# Nanobody substitutions against a plasmid stabilization protein

The target was a plasmid stabilization protein from the Parcubacteria group.

Target sequence: MRIFFDNKFIKDFKKLPRETHEDTDRLLALVKEDPFHSLLHTKKLGGPLAGLYSFRVKEYRVLFRIEKPDTVFLIEIGNRKDIYKK

Starting nanobody, numbered sequentially along the chain: EVQLVESGGGLVQAGGFLRLSCELRGSTLDGYAMAWFRQAPGKEREFVAGMGTYELSAEFVKGRFTISRDNAKSTVYLQMSSLKPEDTAIYFCARRESGGLSIFDEDYDYWGRGTQVTVSS

Modelled complex:
């Protein structure tokens, strides 16, 4: 998998604690292997977020989309209680 | 002593291409994340693309820039195509003392002096 990030993702990510940055880096290595790796706890999203997925980073969630054949696009990151509000 | 030496920059017309090289001296590439950053005048240095345990690229280079490496030559490349005037910047190569990537320049331990890329319209 190739991984790209959106400007929204990077803006939000910079605001998060440094330990979250290191946790996210480790999980992105798993996303490269398989965005559905069991340790990611990837969810397929519905409703206004249909076509997107999320994976967990402690209390945070990373929203992403998959572009076939081999691309993951990181859209945003935020607290689980806020990230799904659209 | 670990040194990073960038080359391949220059003046190019919009739509053109360049290949940037970053030679790592005094070490091998193995086990380290390598990244390209860029800085336009008056702007913060920003992550362009990197490779370590995975590859990561900014959205603004998708389909235009490709990062690669040659371990035998201890060299990392940035192949740039479809260049635009907004790509004008100094391009820096950086090495992190781990295989994990970071988008933050402060996480990288060794830096080259940079190579200027200027794209005219």
């Amino acid at each position: 998998m190739r991984i790209f990030f959106d400007n929204k993702f990077i803006k939000d990510f910079k605001k998060l604690p440094r330990e979250t940055h290191e946790d996210t880096d480790r999980l992105l290595a798993l996303v490269k292997e398989d965005p559905f790796h069991s340790l990611l706890h990837t969810k397929k999203l519905g409703g206004p977020l249909a076509g997107l997925y999320s994976f967990r980073v402690k209390e945070y969630r990373v929203l992403f989309r998959i572009e076939k054949p081999d691309t993951v696009f990181l859209i945003e990151i935020g607290n689980r209680k806020d990230i799904y509000k659209k | 002593e670990v040194q990073l030496v960038e080359s391949g920059g220059g003046l190019v017309q919009a739509g053109g291409f360049l290949r940037l090289s970053c030679e790592l001296r005094g070490s091998t590439l193995d086990g380290y994340a390598m990244a390209w950053f860029r800085q336009a005048p008056g702007k913060e240095r920003e992550f362009v693309a990197g490779m370590g345990t995975y590859e990561l690229s900014a959205e603004f280079v998708k389909g235009r820039f490709t990062i690669s490496r040659d371990n035998a030559k201890s060299t990392v490349y940035l192949q740039m195509s479809s260049l635009k005037p907004e790509d004008t910047a100094i391009y820096f190569c950086a090495r992190r003392e781990s295989g994990g990537l970071s988008i933050f320049d402060e996480d990288y331990d060794y830096w080259g002096r940079g190579t200027q890329v200027t794209v005219s319209s």

All structures and binding outcomes were computed rather than measured.

## CDR3 and Tyr54 at the target's helices

The first mutant changed the binder's arginine 96 to asparagine and glutamate 106 to glutamine. Arg96 sat near the like-charged target Arg18, with which Glu106 formed a salt bridge. Computed binding went down from the starting design. No reliable pose emerged, but losing the attraction may have outweighed relieving the repulsion.

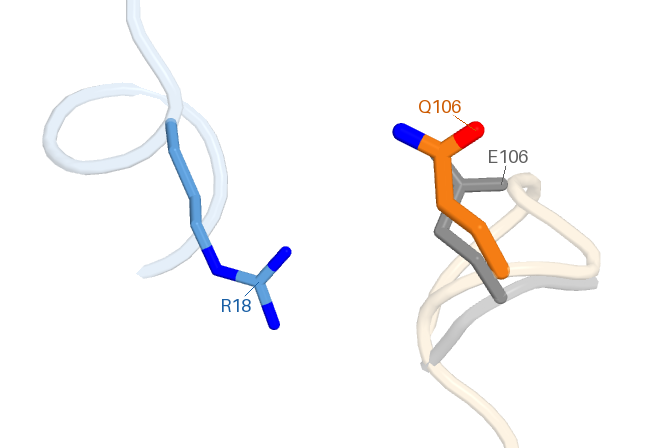
Glutamate 106 to glutamine near target Arg18, with the old side chain gray, the new one orange and target residues blue. Each close-up shows one of several predicted models, with close polar atoms joined by dashes; the discussion ignores those that don't recur across predictions.

Next, tyrosine 54 to lysine in CDR2 accompanied phenylalanine 104 to leucine in CDR3. Tyr54 lay against target Asp25, Leu28, Ala29 and Lys32, hydrogen bonding to Asp25, while Phe104 touched target Lys14 and His21. The predicted effect was negative. The new contacts were uncertain, though either ring may have supplied packing that its replacement lacked.

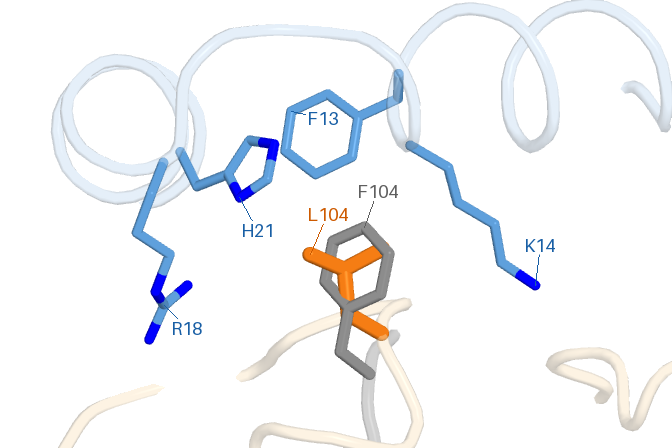
Phenylalanine 104 to leucine beside target Phe13, Lys14, Arg18 and His21.

Isoleucine 103 to threonine was paired with phenylalanine 104 to tyrosine. Ile103 rested on a hydrophobic patch of target Phe5, Ile10 and Phe13. This mutant came out far behind in the prediction. It could not be placed reliably, but both substitutions added hydroxyls, which are costly to bury without a partner.

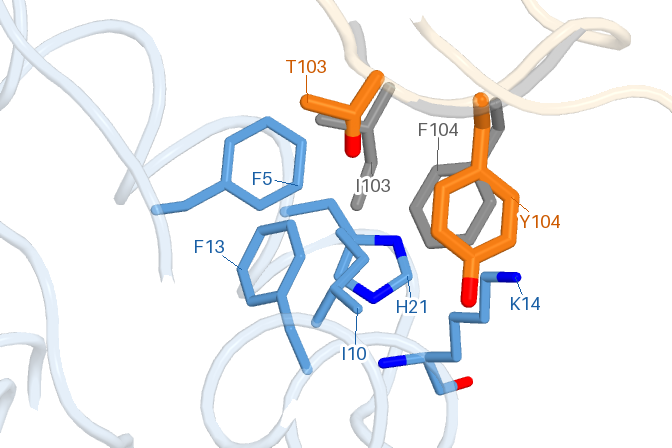
Isoleucine 103 to threonine and phenylalanine 104 to tyrosine, overlaid on the earlier pose near target Phe5, Ile10, Phe13 and His21.

Phenylalanine 104 to tryptophan, alone, enlarged the ring against target Lys14 and His21. It was predicted to diminish binding. The geometry was unresolved, so a poor fit for the larger ring was only a possibility.

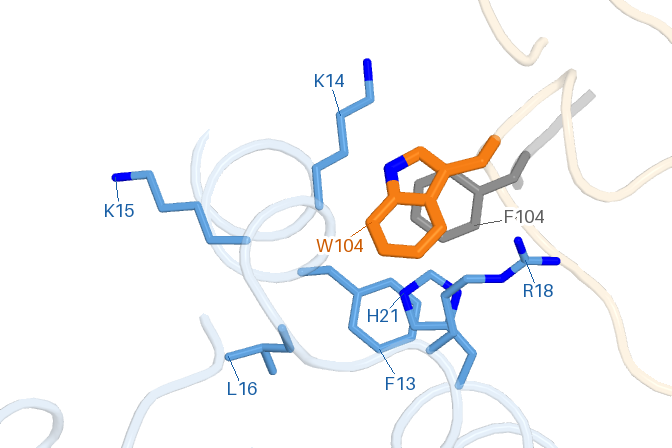
Phenylalanine 104 to tryptophan near target Phe13, Lys14, Arg18 and His21.

Tyrosine 54 to valine and glutamate 106 to tyrosine replaced the partners of target Asp25 and Arg18, respectively. Computed binding fell, with no dependable pose. Valine's inability to make the hydrogen bond, or tyrosine's lack of charge, may have contributed.

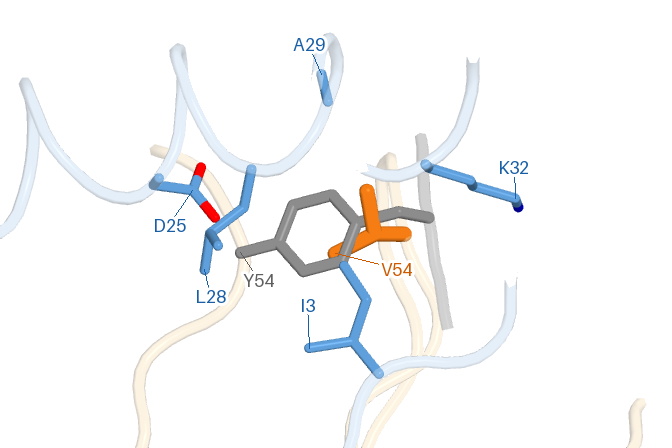
Tyrosine 54 to valine beside target Asp25, Leu28, Ala29 and Lys32.

## The CDR2 strand and the CDR3 rim

Leucine 56 to isoleucine came with serine 57 to glutamate. Leu56 touched target Ile3 and Phe5; Ser57 hydrogen bonded to both, backbone to backbone as in a sheet, and leaned on target Phe4. The prediction put this mutant behind the start and left its contacts unclear. Branching near the backbone or the added charge might have disturbed the pairing.

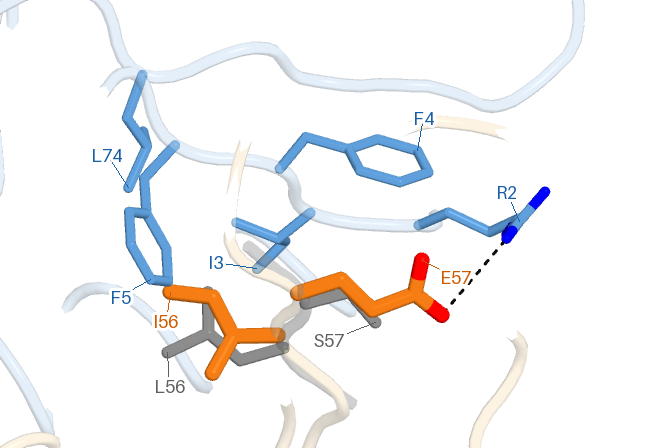
Leucine 56 to isoleucine and serine 57 to glutamate along target Arg2, Ile3, Phe4 and Phe5.

In CDR3, arginine 96 to histidine, near target Arg18, was combined with leucine 101 to arginine. The Leu101 backbone hydrogen bonded to target Asp25. The predicted effect was negative. Arginine might have seemed suited to an acidic neighbor, and without a trustworthy pose the result went unexplained.

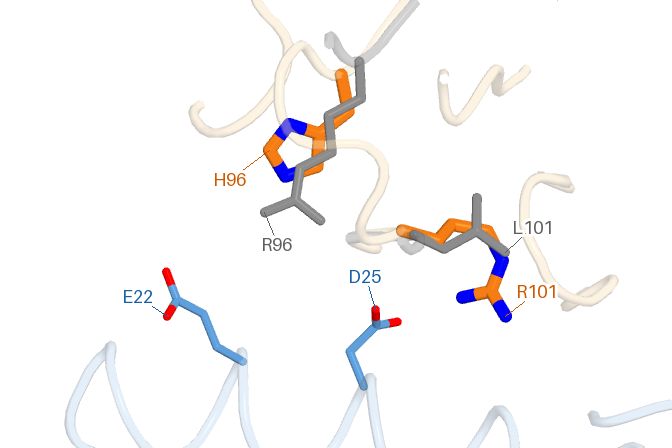
Arginine 96 to histidine and leucine 101 to arginine, with target Glu22 and Asp25.

Leucine 56 to tyrosine and alanine 58 to serine altered side chains resting on target Phe5. Computed binding went down. Placement was uncertain, but added polarity may have suited this hydrophobic surface poorly.

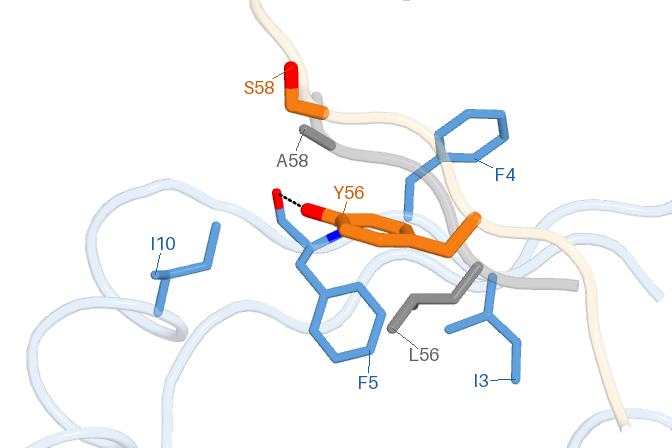
Leucine 56 to tyrosine and alanine 58 to serine near target Ile3, Phe5 and Ile10.

Another mutant changed threonine 53 to serine and leucine 56 to arginine. Thr53 only grazed target Ala29 and Lys32, whereas Leu56 covered target Ile3 and Phe5. The pair was predicted to diminish binding and gave no clear pose. Putting a charge on hydrophobic residues was a plausible cause, though it was not tested alone.

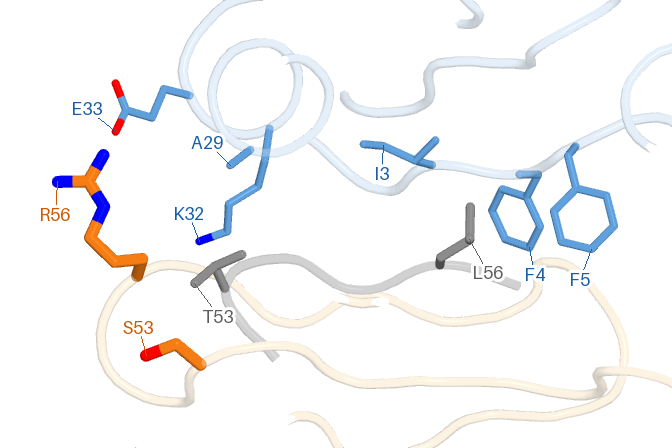
Threonine 53 to serine and leucine 56 to arginine, overlaid on the earlier pose near target Ile3, Phe5, Ala29 and Lys32.

Serine 57 to lysine changed only the strand-pairing residue beside target Phe4. It came out behind in the prediction, with its contacts undetermined. Together with the earlier glutamate mutant, this suggested that long side chains of either charge fit poorly here.

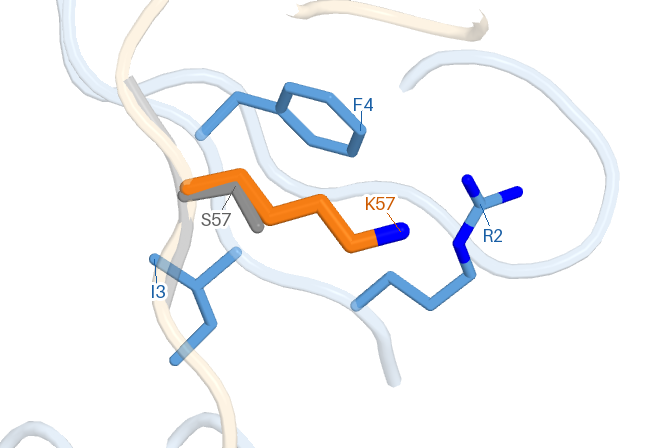
Serine 57 to lysine beside target Arg2, Ile3 and Phe4.

Leucine 56 to threonine and alanine 58 to threonine again replaced side chains lying on target Phe5. Computed binding dropped, leaving the start as the best design so far. No firm pose was available, but reduced hydrophobic coverage could have been responsible.

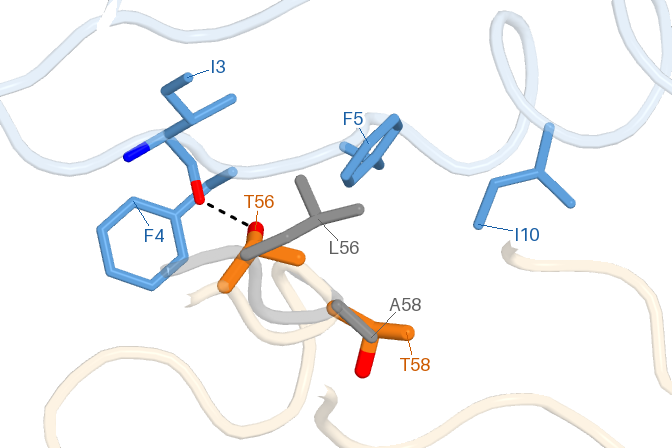
Leucine 56 to threonine and alanine 58 to threonine near target Ile3, Phe5 and Ile10.

Alanine 58 to proline was a single substitution at the same contact with target Phe5. The predicted effect was strongly positive, and this became the best design so far. Pro58 still touched Phe5, and binder Glu55 gained a salt bridge to target Lys32. Proline's nonpolar ring restricts the backbone, so it may have held neighboring Ser57 and Glu59 in shape to pair with the target strand.

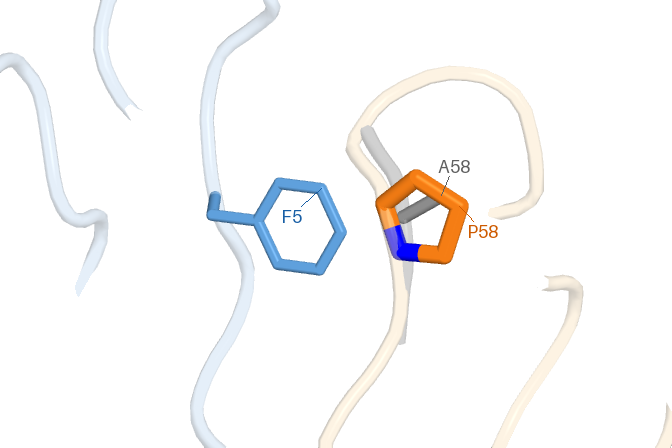
Alanine 58 to proline against target Phe5.

## CDR2 and the hydrophobic patch

On the Pro58 design, glutamate 55 to lysine was combined with isoleucine 103 to valine. Glu55 paired with target Lys32, and Ile103 touched target Phe5, Ile10 and Phe13. Computed binding went down sharply. Lys55 lost the salt bridge and merely brushed target Ile3, while the shorter Val103 no longer reached Phe13. Either loss could have mattered, and new contacts from binder Glu59 to target Arg65 and binder Lys62 to target Phe73 evidently did not compensate.

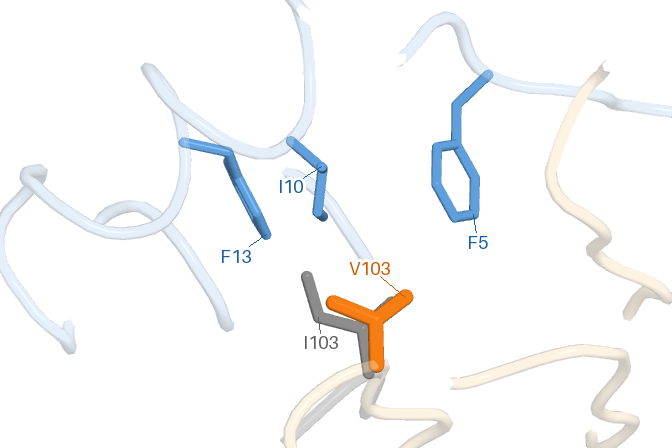
Isoleucine 103 to valine beside target Phe5, Ile10 and Phe13.

Glycine 52 to arginine and threonine 53 to leucine were also made on the Pro58 design. Gly52 had no consistent contact, and Thr53 skimmed target Ala29 and Lys32. The pair was predicted to boost binding, and both were carried forward. Leu53 settled against target Ala29, while Arg52 found no lasting partner on the target. Added hydrophobic packing was a likely reason, although an indirect effect of Arg52 could not be excluded.

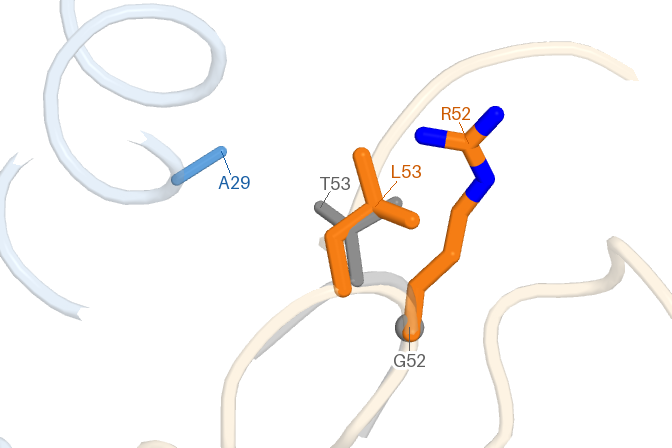
Glycine 52 to arginine and threonine 53 to leucine, with target Ala29.

Leucine 56 to tyrosine and proline 58 to histidine followed. Both old residues touched target Phe5, and Leu56 also met target Ile3. In the prediction, this mutant came out far behind the best design so far. Tyr56 kept leucine's partners, but His58 lay against target Asn7 and Ile10 instead of Phe5. Binder Phe47 lost target Phe5 and binder Leu53 lost target Ala29, although binder Glu59 gained packing against target Asp6. The bulkier rings, or the loss of proline's rigidity, may have shifted the interface.

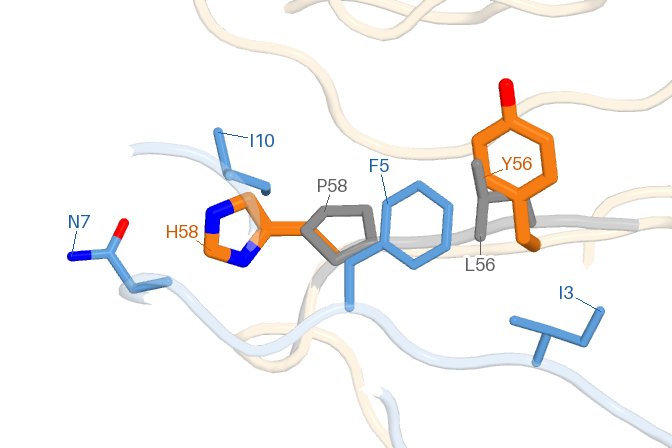
Leucine 56 to tyrosine and proline 58 to histidine near target Ile3, Phe5, Asn7 and Ile10.

Tyrosine 54 to phenylalanine was paired with glutamate 55 to glutamine. Tyr54 hydrogen bonded to target Asp25 and by now touched target Ile3 as well as the helix; Glu55 bridged to target Lys32. The predicted effect was strongly negative. Phe54 kept the packing without the hydrogen bond, and Gln55 lost the bridge, only grazing Ile3. Binder Ile103 and Phe104 both lost target Phe13, while binder Lys62 gained target Phe73. One or both polar links may have helped seat the whole binder.

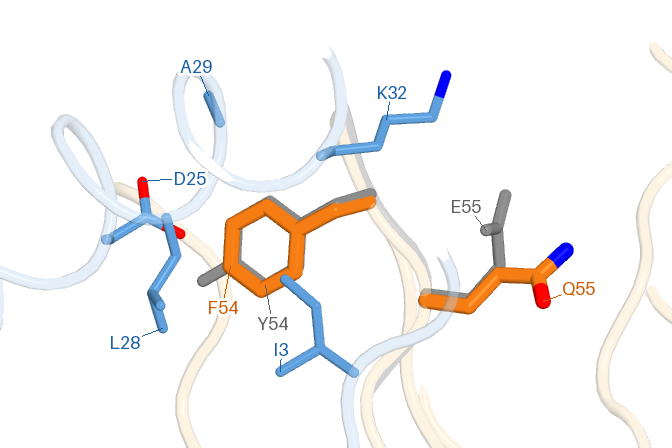
Tyrosine 54 to phenylalanine and glutamate 55 to glutamine near target Ile3, Asp25, Leu28, Ala29 and Lys32.

## The whole interface

The best design overall carried glycine 52 to arginine, threonine 53 to leucine and alanine 58 to proline, and came out far ahead of the start in the prediction.

Final sequence: EVQLVESGGGLVQAGGFLRLSCELRGSTLDGYAMAWFRQAPGKEREFVAGMRLYELSPEFVKGRFTISRDNAKSTVYLQMSSLKPEDTAIYFCARRESGGLSIFDEDYDYWGRGTQVTVSS

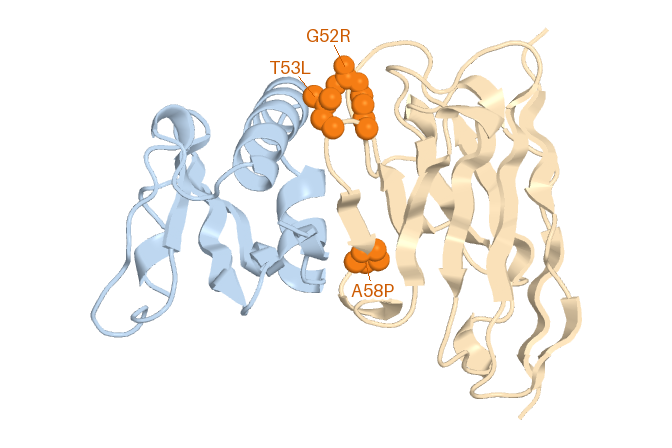
The final complex, with the target pale blue, the binder pale orange and side chains that differ from the start as orange spheres.

The predictions favored a binder whose backbone at 57 and 59 paired with target Ile3 and Phe5, with a small serine at 57 and a rigid proline at 58. Binder Phe47, Leu56, Pro58 and Ile103 gave Phe5 hydrophobic surroundings. Along the target's helices, the favored design placed nonpolar Leu53 on target Ala29, the Tyr54 hydroxyl at target Asp25, acidic Glu55 and Asp107 opposite target Lys32 and Arg18, and the Phe104 ring near target Phe13 and His21.

The predictions disfavored lysine at 57 and tryptophan at 104, each tested alone. Paired substitutions suggested, less directly, avoiding polar or bulky replacements at 56 and 58, smaller residues at 103, and the loss of the hydroxyl at 54 or the negative charge at 55.